A binder for this transcriptional regulator from Archaeoglobi has to cover a largely helical surface where leucines and phenylalanines lie among charged side chains. The chemical problem is to bury the greasy groups while leaving the polar ones with partners or access to water. None of these binders has been made or tested, and the structures and binding effects are all computed.

The target sequence: MLLREELFTQSGNEKGKKVLKLLARSGVCEVLFKLETGPRKFSQLMFDVKINPGALSRHLKTLVELGAVSKNDLEMYELTEYGRELISILRQFFEVGDYSKLRIRTSYFE

The starting binder: MSEREELKERGERIVAELHEYLLKRFGEVDLEDIVRYIEARKRVRSGEDPEEALREVEELAREIMQ

Modelled complex:
């Protein structure tokens, strides 16, 4: 509820644009979807998403800076409340098999 | 095919067009526009008020795809 109102502020719209831009990059959607089921260590995400460690590190850093992901005291990454709302929106948007299209396009341009 | 079905099909065609537009510009569009599209899409797909849903999605497409 609080996060929905923040999503539509000027600041929230700018963060949303940056997250959407990041999601177009290889493997980022999969990282977020893996975190939906619980906190993950860097190595778990790397193997589960099959993503280059340098790219994963940069994506996680950006997701943390944008407030969609946080790193806890156990060196595990987890979704913030904002991140969970974004995932809910993404799942509603992409439900018609777009994940396959997005991966293909992201792969080609990265 | 009934008038209601025809109106719903017209709405669904616009939904498909908007979806491709937003997907191609993923990262450039406002998150608000994504949310508005999702809600309009739901109303088109529900079929409860096809005429109103069609008007809504036509107006949204005009605003977003400028």
């Amino acid at each position: 509820m609080l996060l929905r109102e923040e999503l539509f502020t000027q600041s929230g719209n700018e963060k949303g644009k940056k997250v959407l831009k990041l999601l177009a990059r290889s493997g980022v959607c999969e990282v977020l979807f893996k975190l939906e089921t619980g906190p993950r260590k860097f190595s778990q995400l790397m193997f589960d998403v099959k993503i280059n460690p340098g790219a994963l590190s940069r994506h996680l850093k950006t997701l943390v800076e944008l407030g969609a992901v946080s790193k806890n005291d156990l060196e595990m990454y987890e979704l913030t409340e904002y991140g969970r709302e974004l995932i809910s929106i993404l799942r509603q948007f992409f439900e018609v098999g777009d994940y396959s299209k997005l991966r293909i396009r992201t792969s080609y341009f990265e | 095919m009934s008038e209601r079905e025809e109106l719903k099909e017209r709405g669904e065609r616009i939904v498909a067009e908007l979806h491709e537009y937003l997907l191609k510009r993923f990262g450039e569009v406002d998150l608000e526009d994504i949310v508005r599209y999702i809600e309009a899409r739901k109303r088109v797909r529900s079929g409860e008020d096809p005429e109103e849903a069609l008007r809504e999605v036509e107006e949204l497409a005009r605003e977003i795809m400028q």

The binder meets the target with two helices and the loop between them. Each variant is built on the best design so far, the template, and compared with it.

With leucine 23 to phenylalanine, valine 29 to isoleucine and arginine 45 to glutamate, predicted binding holds steady. On the first helix, the new ring keeps the target's Phe94 and Asp98 and adds Phe93, Lys101 and Leu102. Salt bridges to the target's Glu95 and Lys101 disappear, so gains and losses may cancel. The template stays.

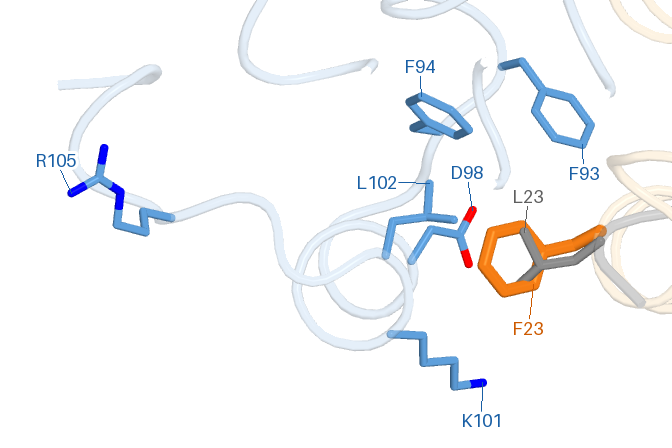
Leucine 23 to phenylalanine near the target's Phe93, Phe94 and Leu102, with the old side chain gray, the new one orange and target residues blue. Throughout, dashed lines are the polar contacts of just the one model drawn; some don't hold up in repeat predictions, and the text doesn't count them.

What lysine 24 to glycine, glutamate 28 to aspartate and aspartate 30 to glutamate do to predicted binding is leave it about as it is. Positions 24 and 28 only graze the target, before and after. Position 30, in the loop, gives up its salt bridge to the target's Lys17 at no apparent net cost.

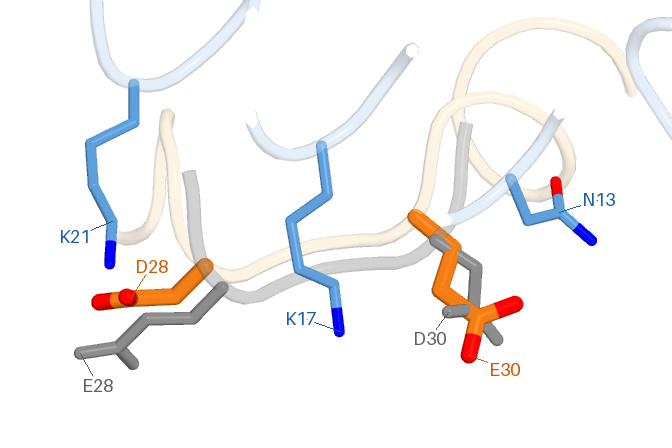
Aspartate 30 to glutamate and glutamate 28 to aspartate beside the target's Asn13, Lys17 and Lys21.

Next come glutamate 20 to arginine, phenylalanine 26 to methionine and tyrosine 37 to leucine. Predicted affinity worsens. The charge reversal breaks a salt bridge to the target's Lys101, and the loop methionine misses the target's Leu23, Leu90 and Phe94, which the ring covered. Position 37 still meets the target's Phe93. Either loss could contribute.

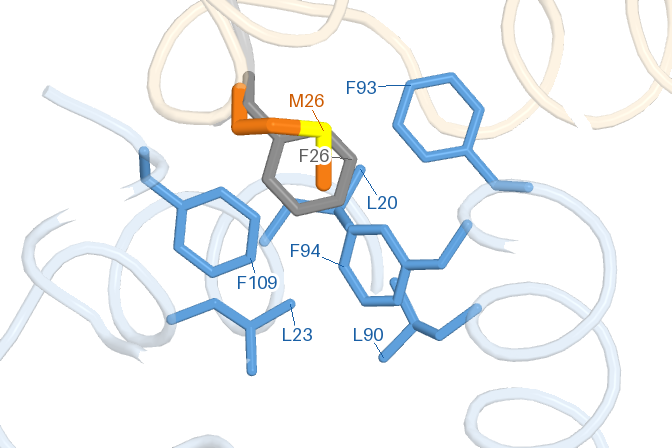
Phenylalanine 26 to methionine among the target's Leu20, Leu23, Phe93 and Phe94.

With lysine 24 to arginine, modelled binding is essentially unchanged. Both side chains merely brush the target's Arg105, so there is little to gain or lose.

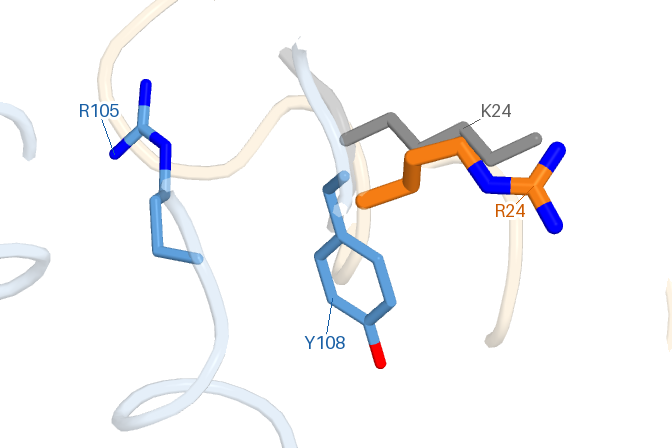
Lysine 24 to arginine near the target's Arg105 and Tyr108.

Predicted binding with leucine 23 to valine improves. The shorter side chain trades the target's Phe94 and Asp98 for Phe93 and Tyr108. The second helix gains packing on the target's Arg4, Leu7 and Glu95, while the first loses polar links to Asp98 and Lys101. Perhaps the binder seats better overall. This becomes the template.

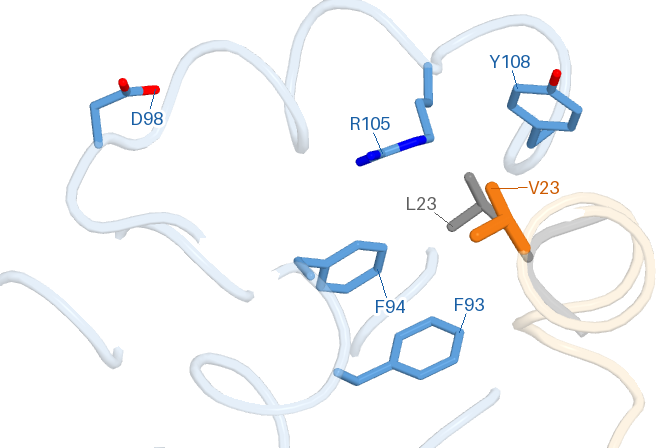
Leucine 23 to valine near the target's Phe93, Phe94 and Tyr108.

What aspartate 30 to glutamate, leucine 31 to arginine and glutamate 32 to aspartate do to predicted binding is weaken it sharply. The salt bridge to the target's Lys17 survives, but position 31, on the second helix, loses the target's Leu7 and Gly16, and position 32 loses Phe8. A charge pushed against the target's Leu20 and Ile89 is the likeliest culprit.

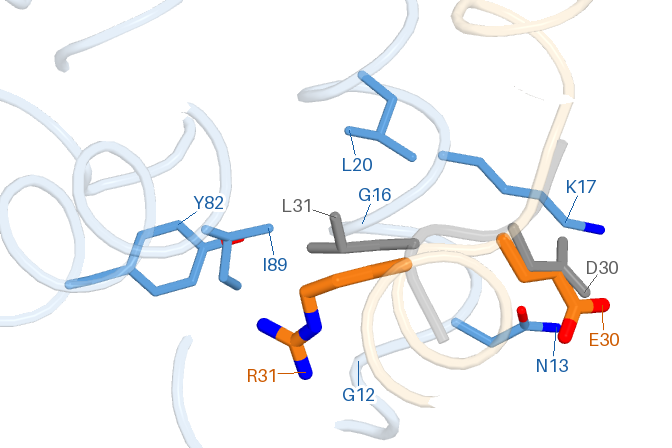
Leucine 31 to arginine and aspartate 30 to glutamate by the target's Gly16, Lys17, Leu20 and Ile89.

Now take glycine 27 to tryptophan, leucine 31 to alanine and valine 35 to tryptophan. Predicted affinity falls a long way. The binder shifts: the tryptophans find packing, at the target's Leu20 and Ile89 among others, but the alanine touches only Phe8 and the salt bridge to Arg4 breaks. Bulk elsewhere apparently cannot replace the leucine's fit.

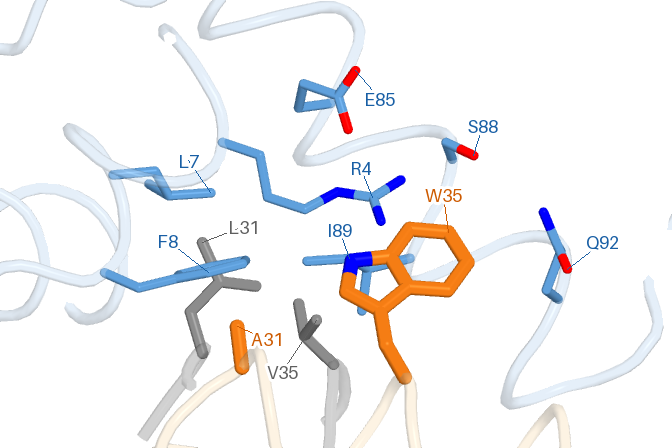
Valine 35 to tryptophan and leucine 31 to alanine near the target's Leu7, Phe8 and Ile89.

With histidine 19 to tyrosine, valine 23 to phenylalanine and valine 29 to asparagine, predicted binding improves. On the first helix, the histidine met only the target's Phe93. The tyrosine keeps it and hydrogen-bonds to Asp98 and the Glu95 backbone, as suits a ring with a polar tip. The phenylalanine covers the target's Phe94, Asp98 and Leu102, while position 29 stays peripheral. The two rings may work together, though neither is isolated here. All three mutations enter the template.

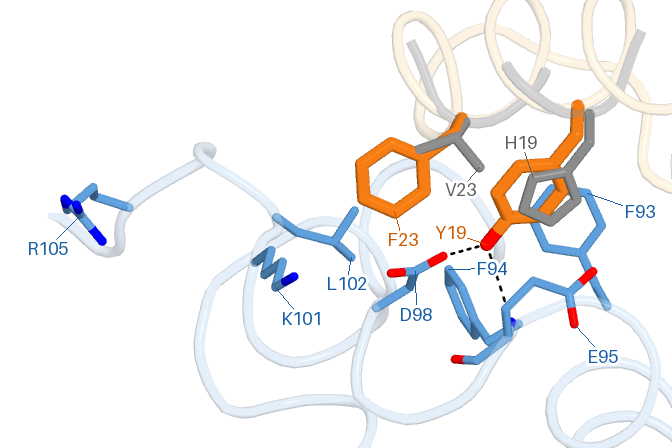
Valine 23 to phenylalanine and histidine 19 to tyrosine against the target's Phe93, Phe94, Glu95 and Asp98.

Predicted binding with phenylalanine 23 to methionine, isoleucine 38 to methionine and arginine 45 to histidine worsens. Position 23 leaves the target's Asp98 and Leu102, position 38 exchanges Ile89 for Val96, and the histidine forms no bridge to Glu95. The binder's Tyr19 also swaps its hydrogen-bond partners, suggesting a disturbance across this end of the interface.

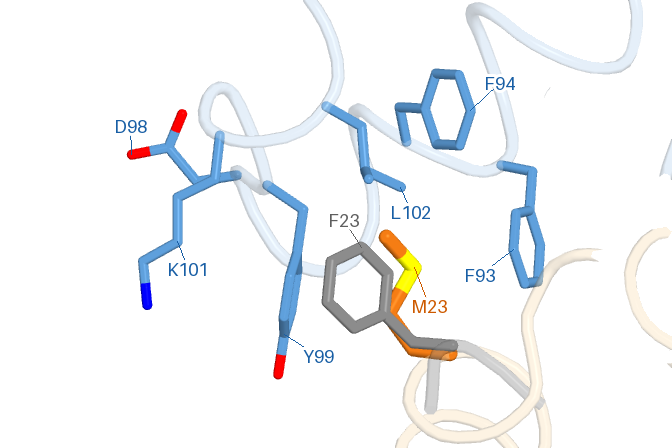
Phenylalanine 23 to methionine near the target's Phe94, Asp98 and Tyr99.

What glutamate 32 to lysine, tyrosine 37 to aspartate and arginine 45 to glutamate do to predicted binding is weaken it severely. The binder has no reliable placement, so the new contacts are unknown. The old residues met the target's Phe8, Phe93 and Glu95, respectively. An acid at 45 was tolerated earlier, which casts more suspicion on the other two charges.

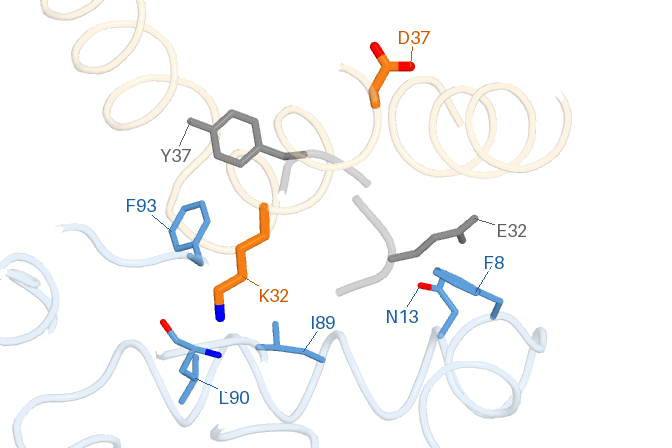
Glutamate 32 to lysine and tyrosine 37 to aspartate, laid onto the template's pose near the target's Phe8 and Phe93.

The next mutation is aspartate 30 to serine, and predicted affinity is maintained. Serine still rests against the target's Lys17 without the salt bridge, which seems dispensable, perhaps because water competes for both charges. The template keeps its aspartate.

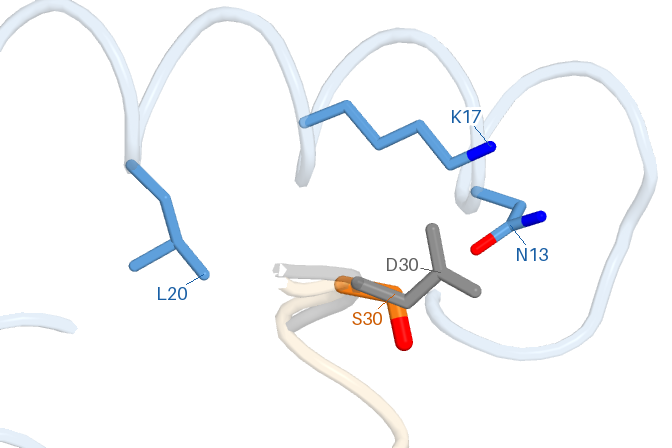
Aspartate 30 to serine beside the target's Lys17.

With leucine 22 to methionine, isoleucine 34 to alanine and lysine 42 to histidine, predicted binding weakens greatly. No trustworthy pose emerges. The leucine and isoleucine held the target's Phe93 from opposite helices, and the lysine hydrogen-bonded to Gln92. Thinning the cover around that ring is a plausible cause.

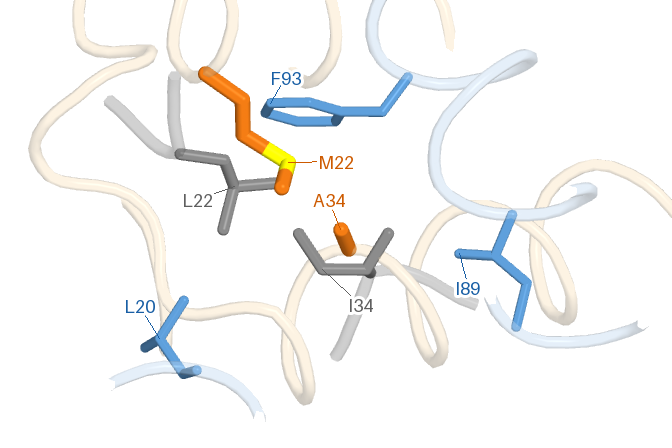
Isoleucine 34 to alanine and leucine 22 to methionine around the target's Phe93.

Predicted binding with phenylalanine 26 to leucine, leucine 31 to alanine and arginine 41 to glutamine worsens drastically. Again the binder cannot be placed with confidence. Two hydrophobic side chains that flanked the target's Leu20 shrink together, and the charge that paired with its Glu95 goes, so the blame cannot be divided.

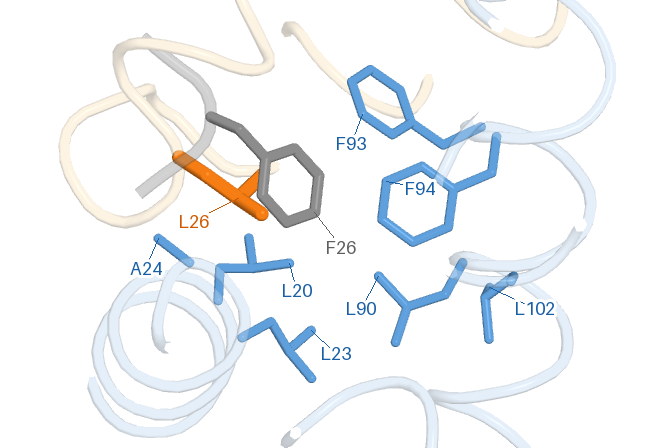
Phenylalanine 26 to leucine among the target's Leu20, Leu23, Phe93 and Phe94.

What isoleucine 38 to valine, glutamate 39 to aspartate and arginine 41 to lysine do to predicted binding is strengthen it. These second-helix changes are conservative. Valine keeps the target's Gln92 and Phe93 but loses Ile89, aspartate keeps the bridge to Arg4, and lysine still engages Glu95 and the backbone of Gln92 and Phe93. The contacts do not explain the gain. All three are carried forward.

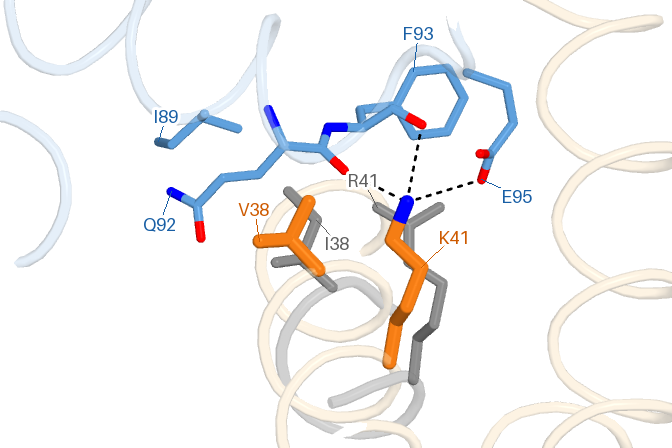
Arginine 41 to lysine and isoleucine 38 to valine by the target's Gln92, Phe93 and Glu95.

Next is phenylalanine 26 to methionine on its own. Predicted affinity drops steeply. Methionine keeps the target's Phe93, Phe94 and Leu102 but loses Leu20, Leu23 and Ala24. A broad, rigid ring apparently spans both walls of this pocket as a flexible chain cannot.

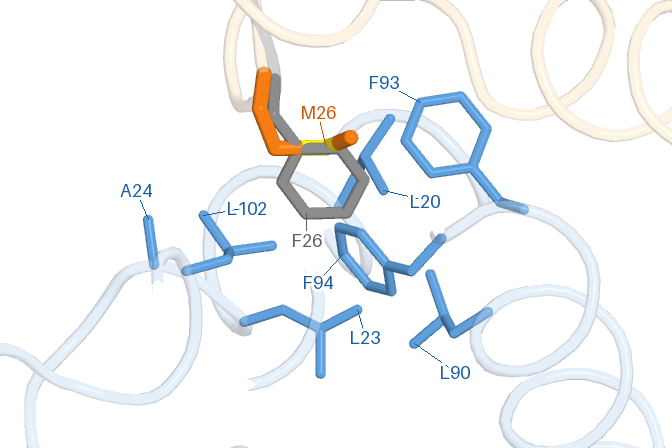
Phenylalanine 26 to methionine between the target's Leu20, Leu23, Ala24, Phe93 and Phe94.

With tyrosine 19 to leucine, leucine 22 to phenylalanine and phenylalanine 23 to histidine, predicted binding weakens. Positions 19 and 22 still touch the target's Phe93, but leucine cannot make the tyrosine's hydrogen bonds. The more polar histidine abandons the target's Phe94, Asp98 and Leu102 and only skims Arg103. Both losses probably matter.

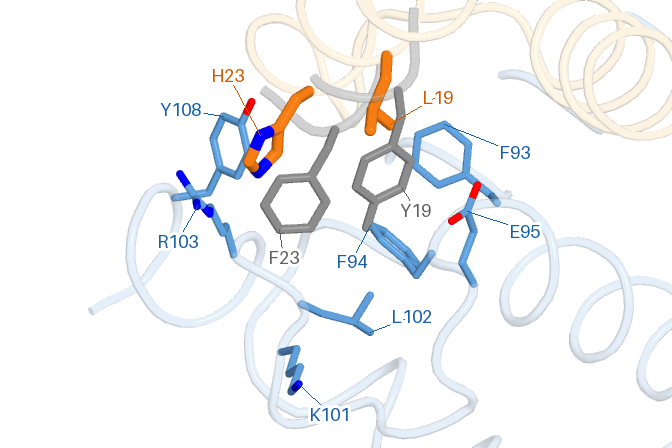
Phenylalanine 23 to histidine and tyrosine 19 to leucine near the target's Phe93, Phe94 and Leu102.

Predicted binding with tyrosine 19 to threonine, glycine 27 to aspartate and lysine 42 to asparagine worsens markedly. Threonine makes no lasting contact, presumably being too short, and the binder's Phe23 and Phe26 lose some packing. A new backbone hydrogen bond from position 27 to the target's Lys21 does not compensate, nor does keeping the bond from 42 to Gln92.

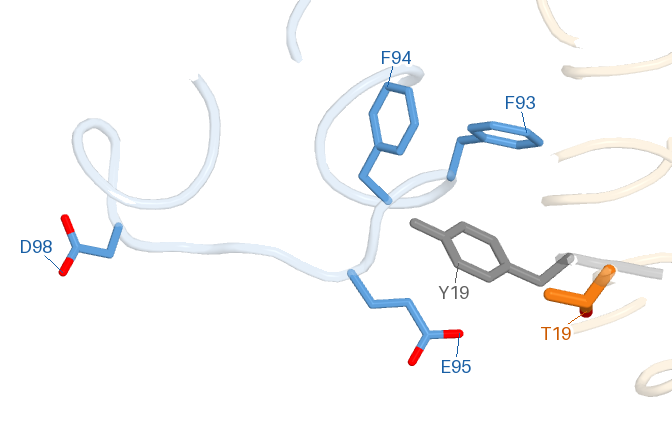
Tyrosine 19 to threonine opposite the target's Phe93, Glu95 and Asp98.

What aspartate 39 to asparagine does to predicted binding is weaken it. The neutral amide trades the salt bridge with the target's Arg4 for packing on Leu2 and a hydrogen bond to the Leu3 backbone. The binder's Leu31 and Val35 both lose the target's Leu7, so the charge may help hold this helix in place.

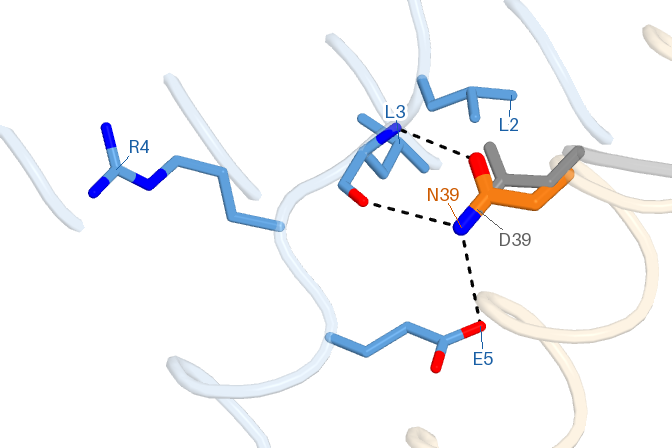
Aspartate 39 to asparagine near the target's Leu2, Leu3 and Arg4.

Then come phenylalanine 26 to tyrosine, glutamate 28 to tryptophan and tyrosine 37 to isoleucine. Predicted affinity is much worse. The binder moves, position 26 loses all stable contact, and position 37 hardly reaches the target's Phe93. The previously free position 28 now packs on the target's Phe109. The pocket may reject a hydroxyl, or the tryptophan may draw the loop away.

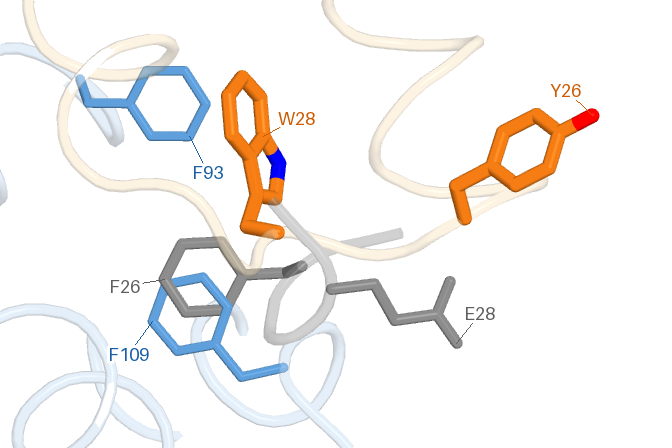
Phenylalanine 26 to tyrosine and glutamate 28 to tryptophan near the target's Phe93 and Phe109, with the old binder laid onto the new pose.

The best design carries histidine 19 to tyrosine, leucine 23 to phenylalanine, valine 29 to asparagine, isoleucine 38 to valine, glutamate 39 to aspartate and arginine 41 to lysine. It is predicted to bind far better than the starting design, with a confidently modelled interface.

Its sequence: MSEREELKERGERIVAELYEYLFKRFGENDLEDIVRYVDAKKRVRSGEDPEEALREVEELAREIMQ

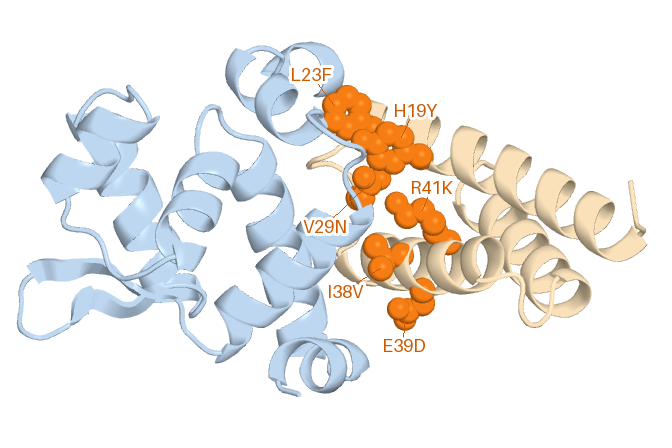
The final complex, with the target pale blue, the binder pale orange and side chains that differ from the start as orange spheres.

The predictions favor a hydrophobic center built on the binder's Phe26, spanning the target's Leu20 and Phe93, and Leu31, which lies with Val35 over the target's Leu7. Binder positions 22, 34, 37 and 38 should enclose the target's Phe93 with nonpolar surface. Tyrosine at 19 is favored for its reach to the target's Glu95 and Asp98, alongside phenylalanine at 23, although valine also served there.

At the rim, the models prefer an acid at 39 facing the target's Arg4, and the best design keeps a base at 41 facing Glu95 and a hydrogen-bond donor at 42 for Gln92. Positions 24 and 30 look tolerant. The changes to avoid are replacing the phenylalanine at 26, neutralizing 39 and, judging from combined mutations, shrinking 19, 31 or 34, putting charge at 31 or 37, or crowding the loop with tryptophan.